Scientist: How does a nanobody hold on to a surface where small nonpolar side chains lie among arginines and acidic residues? The site is on a bacterial RidA family protein.

The target sequence is: MAPAHIVSHNPATVHPPAGGYCMGLELKQHRRLLFISGQVPERPDGTVPEGFEAQCEQAWRNVKEVLASAGLGVEHLVKVNTFLTDRAQLVTNRTIRRAALGDHQPALTVIVAETVNGKWLLEIEAIAAE

The starting nanobody is: QLQLVESGGGLVQAGGSLRLSCTASGSADDMGWFRQGPGKEREFVAVIDDSYGNPYYVDSVKGRFTISRDNAKNTLYLQMNSLKSEDTAVYYCAADKGSSTKGLYWGKGTRVTVSS

In silico complex, binder last:
């Protein structure tokens, strides 16, 4: 059985990462890939929590539920893309992300963009591998 | 290894106030508070960045709670005013440190009980 191998790359010629991610995550071998659709901050019944902080926590909960459905955890995340709706959300976003990821450091993108529904203050898509 | 020690929790009547403290064993970048109410998951309360102390709060505590820090003492504070029964929780101090390979550092928590 070939082992899965994930290698982090943070070359000194690139500004070092800050906030619980790596500059590159190399997946040398894998048995499977899981592509996680953008998770909006909806509860299972379709309601949306009030405020960015509660929505950010809900979106991460949804990512974790999709991982769990495949028997995976946050340690299997290789890429995370976060779409915020306001620059003021940055500090809170990284704090909640680091709480959700623990010591795991995936490759990461965070940008400010509009979501397709004004109630959604963020969206998180991801890729996991084993 | 950054160690965090919370204090200041206790029993208080609704409408009352408490001040929580968290002393870190060394410098930290962002510092913040999470809380875990009975039967609930741990949730974000507030964070203060390491630059000029810009605070960020969950909506349910805005106007009632004030986060602050004293970097010379490596100490984080949470002033909690106009307390409600919904604020009953174990409050956890959290901190990050640089771009390190570690996640957040956590304290052991301090219990706040708000009686009606």

Colleague: It has to cover the nonpolar parts while accommodating charges of both signs. With each chain numbered sequentially, without an antibody scheme, binder F34, F44, V47 and W106 lie against a target helix bearing V91, T95 and A99. Binder D30, E41 and D96 form salt bridges with target R94, R61 and R98, respectively. All structures and effects on binding here are computed rather than measured.

Scientist: Call the best design at any point the parent sequence. What does D96Y/S99M, in the binder's CDR3 loop, do?

Colleague: It is predicted to diminish binding greatly. Binder D96 rests against target R98 and pairs with its charge, which tyrosine cannot do, while S99 has no stable contact. The variant has no reliable modelled pose, and this trial cannot separate the two replacements.

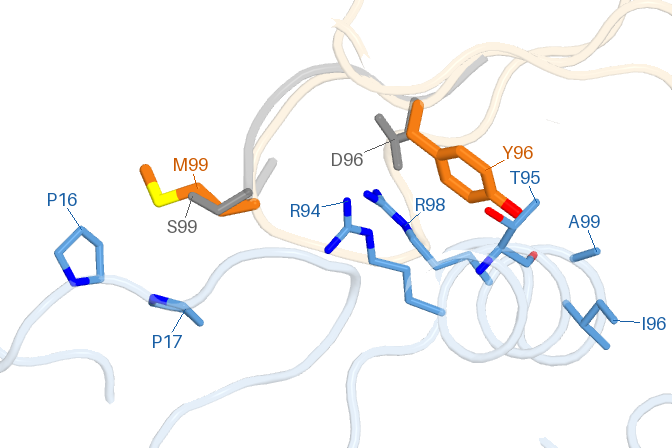
D96Y/S99M is overlaid on the parent pose near target R94, T95 and R98, with old side chains gray, new ones orange and target residues blue. Throughout, dashed lines are the polar contacts of just the one model drawn; the description keeps to bonds found in a majority of the models.

Scientist: What about Y56L/G103K, at the edge of CDR2 and in CDR3?

Colleague: That is a far poorer predicted binder. In the parent sequence, Y56 lies against target V91, and G103 makes a backbone hydrogen bond to target D103. The variant cannot be placed with confidence, and either replacement could be responsible.

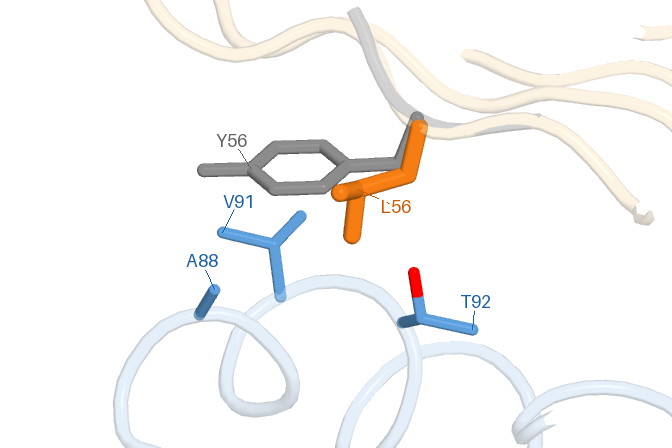
Y56L is overlaid on the parent pose beside target A88, V91 and T92.

Scientist: And D49I, in CDR2?

Colleague: It is predicted to diminish binding sharply. Binder D49 only grazes target V91 and R94, and no dependable pose emerges with isoleucine. Such slight contacts don't explain so large a loss.

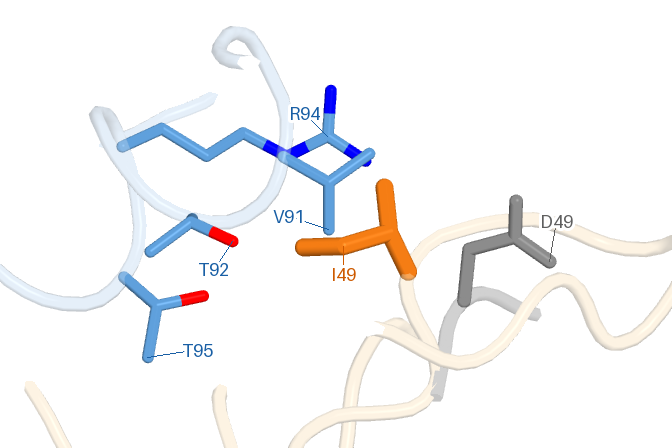
D49I is shown on the parent pose near target V91, T92, R94 and T95.

Scientist: How does G103N fare?

Colleague: Much worse, in predicted binding. The backbone hydrogen bond to target D103 can no longer be assessed because the pose is uncertain. Glycine takes little room and allows unusual backbone angles, so asparagine may crowd the site or reshape the loop.

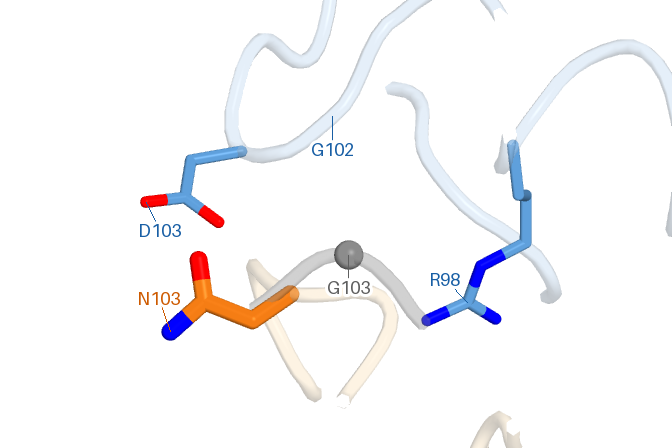
G103N is shown with target R98, G102 and D103.

Scientist: What does Y56L do alone?

Colleague: It gives a far poorer predicted binder, with no trustworthy pose. Leucine is nonpolar, but it is shorter than tyrosine and lacks its flat ring and hydroxyl. I infer that covering target V91 from here takes a suitable shape as well as hydrophobicity.

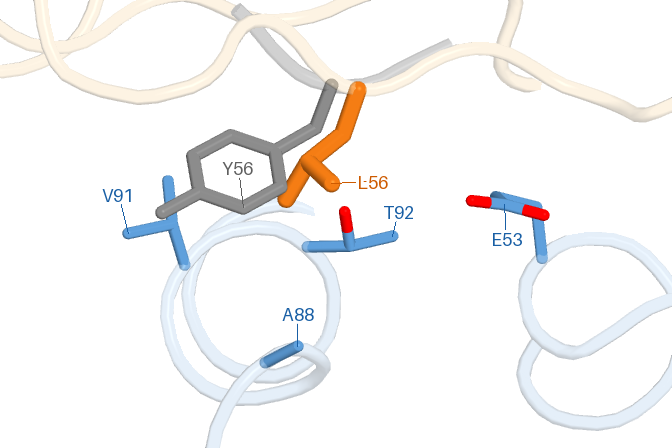
Y56L appears with target E53, A88, V91 and T92.

Scientist: Suppose the replacement is D96I.

Colleague: Predicted binding falls steeply, and the binder's placement becomes unclear. Isoleucine cannot form the salt bridge that aspartate makes with target R98, so it plausibly leaves that arginine covered without a compensating charge.

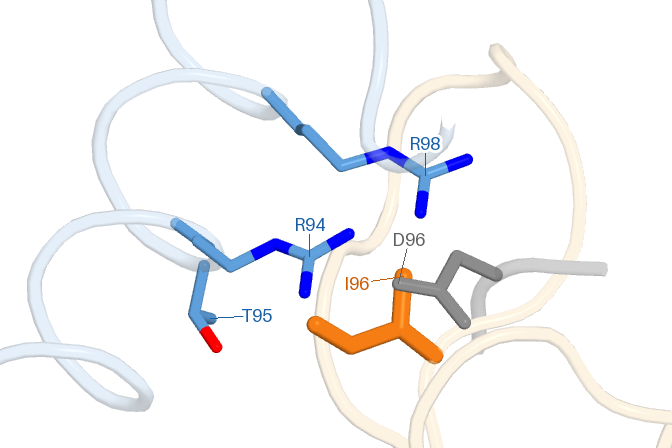
D96I is drawn beside target R94, T95 and R98.

Scientist: What happens with D30L/D49S, spanning CDR1 and CDR2?

Colleague: The pair is predicted to diminish binding severely. It removes the salt bridge from D30 to target R94 and alters the marginal contact at 49, leaving no reliable pose. Losing the charge pair is a reasonable suspect, but neither replacement is isolated.

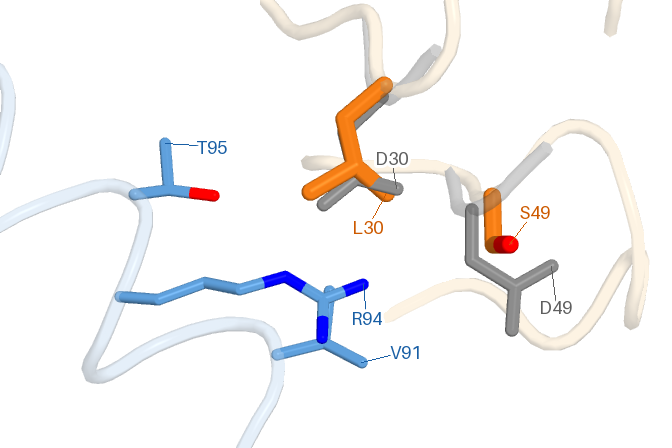
D30L/D49S is laid onto the parent pose near target V91, R94 and T95.

Scientist: And D96E?

Colleague: It is a much poorer predicted binder, without a settled pose. Glutamate keeps the negative charge but adds a methylene group. That suggests the pairing with target R98, or the shape of the loop, depends on exactly where the carboxylate sits.

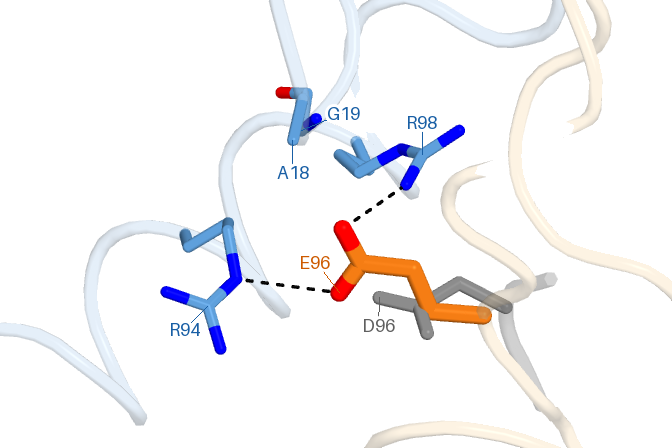
D96E is shown with target A18, G19, R94 and R98.

Scientist: What about G103K by itself?

Colleague: It is predicted to diminish binding greatly, so each half of Y56L/G103K is damaging alone. Lysine might seem a natural partner for target D103, yet no credible pose replaces the one with glycine's backbone bond. Space or backbone geometry probably matters more here than charge.

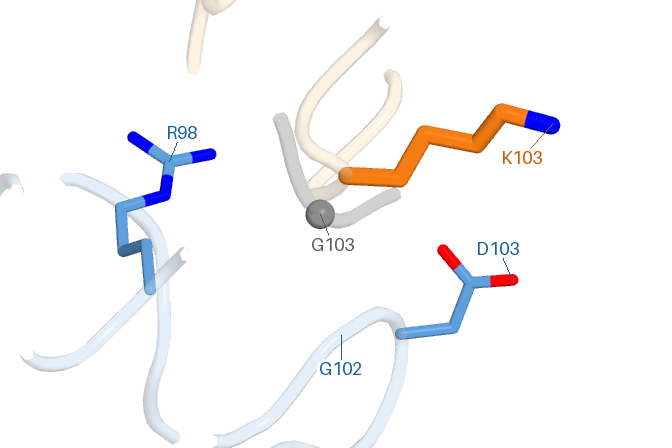
G103K appears beside target R98, G102 and D103.

Scientist: What does G98Y, also in CDR3, do?

Colleague: It is predicted to boost binding and joins the parent sequence. Glycine only brushes target G19, whereas tyrosine lies against target A18 and R94 and hydrogen bonds to that arginine. It appears to fill unused space between a target loop and the helix.

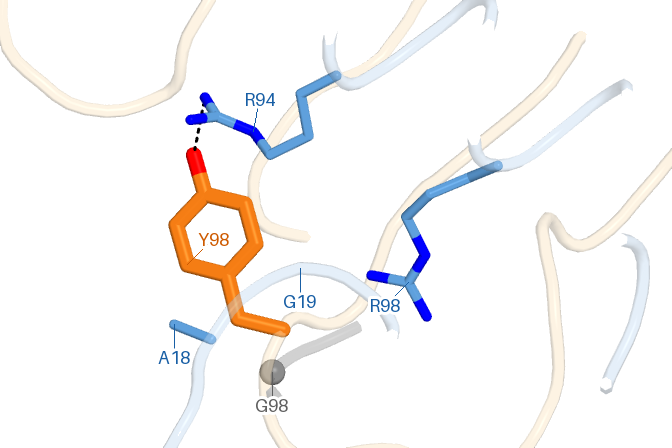
G98Y is drawn with target A18, G19, R94 and R98.

Scientist: On that background, how does Y52S in CDR2 compare?

Colleague: It makes a better predicted binder and is carried forward. Neither tyrosine nor serine keeps a steady contact with the target, so the contacts don't explain the gain.

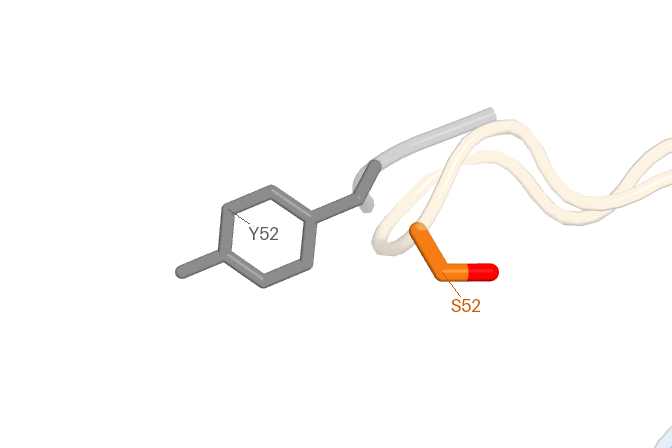
Y52S is shown with no target residue close enough to draw.

Scientist: And Y98W/G103P?

Colleague: Together they are predicted to diminish binding sharply. Tryptophan still touches target R94 but loses the hydrogen bond and the contact with target A18. Proline rests against target D103 without the backbone bond, consistent with its lack of an amide hydrogen. Both positions lose something, so the cost cannot be assigned to one.

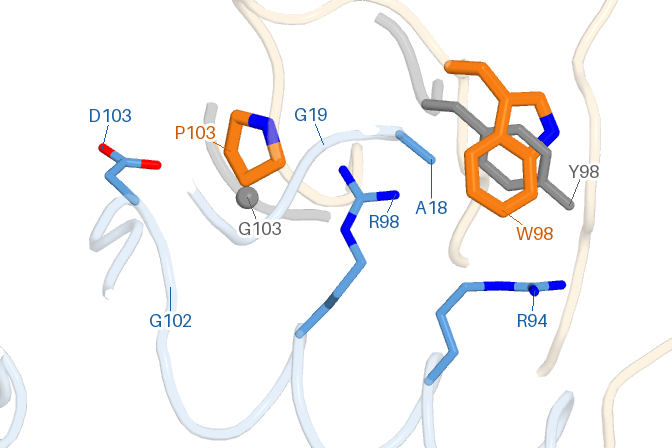
Y98W/G103P appears with target residues including A18, R94, R98 and D103.

Scientist: What comes of Y56L/Y98N?

Colleague: A far poorer predicted binder, with an uncertain pose. In the parent sequence, Y56 now covers target V91 and T92, while Y98 engages target A18 and R94. Y56L is already harmful alone in an earlier background, so this says little about asparagine at 98.

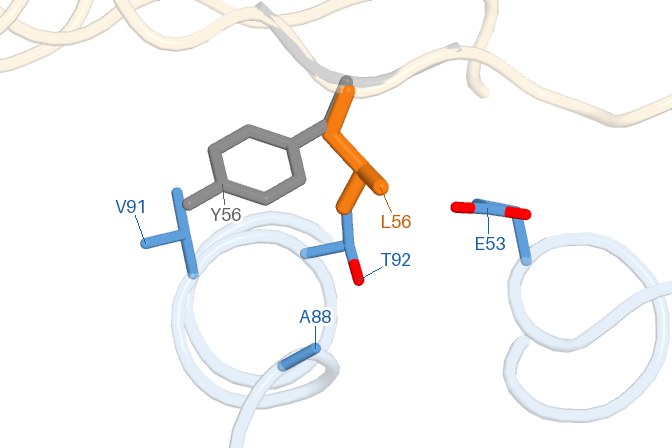
Y56L is overlaid on the parent pose near target E53, A88, V91 and T92.

Scientist: How about D49Q/D50G, in CDR2?

Colleague: This trial is predicted to boost binding, and both replacements enter the parent sequence. D49 by now sits against target V91, and glutamine does likewise, while position 50 has no stable contact either way. Shedding two negative charges or loosening the loop might help, but the contacts offer no explanation, and neither replacement can take sole credit.

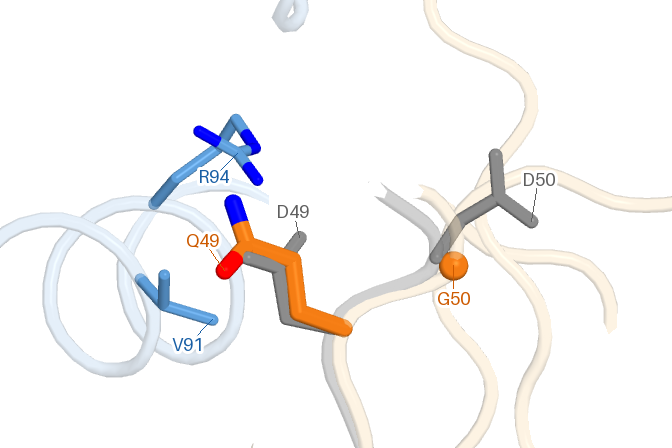
D49Q/D50G is shown near target V91 and R94.

Scientist: What does Y98E do?

Colleague: Predicted binding is essentially unchanged, and the parent sequence keeps tyrosine. Glutamate retains the contact with target A18 but gives up the packing and hydrogen bond with target R94. Longer-range attraction to the nearby arginines may compensate. In any case, an aromatic ring does not seem essential here.

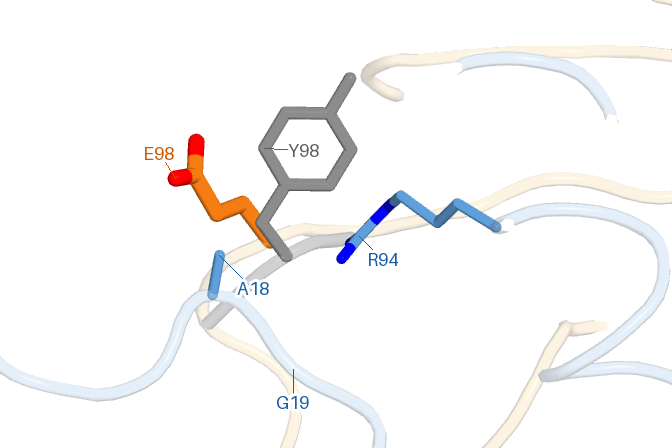
Y98E is drawn beside target A18, G19 and R94.

Scientist: And G103A?

Colleague: It is a much poorer predicted binder. Adding just a methyl group to the residue whose backbone bonds to target D103 leaves no dependable pose. Together with asparagine and lysine, this points to a need for glycine's small size or backbone freedom.

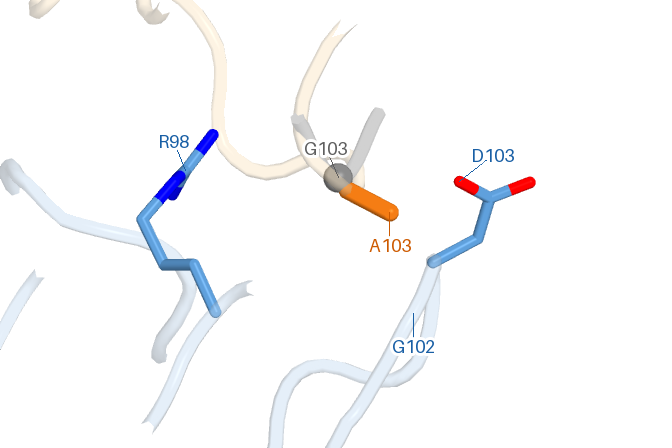
G103A is laid onto the parent pose beside target R98, G102 and D103.

Scientist: What about its neighbor, with L104G?

Colleague: That is predicted to diminish binding greatly. Leucine nestles against target R98 and A99, and with glycine the binder cannot be placed reliably. The replacement probably removes nonpolar cover from the alanine and the arginine's carbon chain, and it may also make CDR3 too flexible.

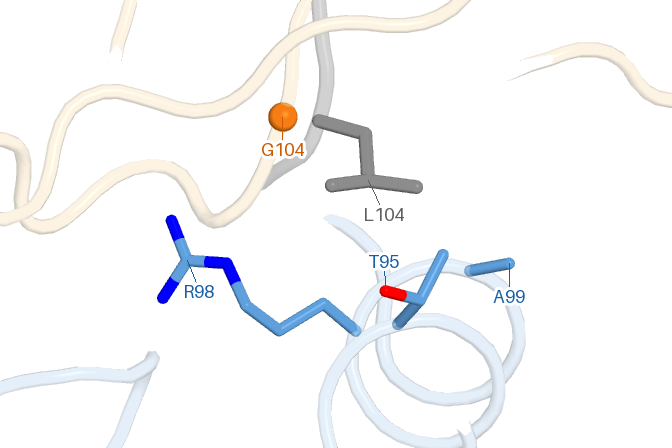
L104G is overlaid on the parent pose near target T95, R98 and A99.

Scientist: Which design ranks highest overall?

Colleague: The one carrying D49Q/D50G/Y52S/G98Y. It is a far better predicted binder than the start, and its interface is modelled with confidence.

Its sequence is: QLQLVESGGGLVQAGGSLRLSCTASGSADDMGWFRQGPGKEREFVAVIQGSSGNPYYVDSVKGRFTISRDNAKNTLYLQMNSLKSEDTAVYYCAADKYSSTKGLYWGKGTRVTVSS

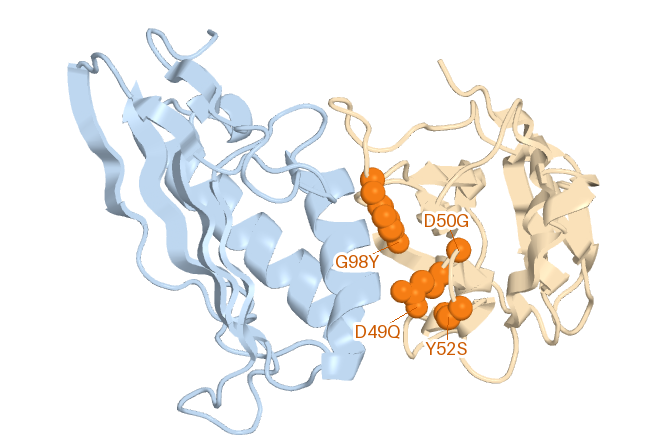
The whole final complex shows the target in pale blue and the binder in pale orange, with side chains that differ from the start as orange spheres.

Scientist: So what does this target want from a binder?

Colleague: The predictions favor well-placed acids facing its arginines, with shaped nonpolar cover along the helix. Binder 96 does best as aspartate, which pairs with both target R94 and R98 in the final design. Binder D30 also pairs with R94, though its contribution is not isolated. Tyrosine is favored at binder 56, over target V91 and T92, leucine at 104, over target R98 and A99, and glycine at 103, beside target D103. Binder F34, F44 and W106 add packing and E41 a salt bridge, but no trial varies them.

At binder 98, the predictions favor a side chain that reaches target A18, with tyrosine and glutamate about equal. In CDR2 they favor S52 and the Q49/G50 pair, for reasons the contacts leave open. They argue against any side chain at 103, a longer or uncharged residue at 96, leucine at 56, isoleucine at 49, and stripping the side chain from 104.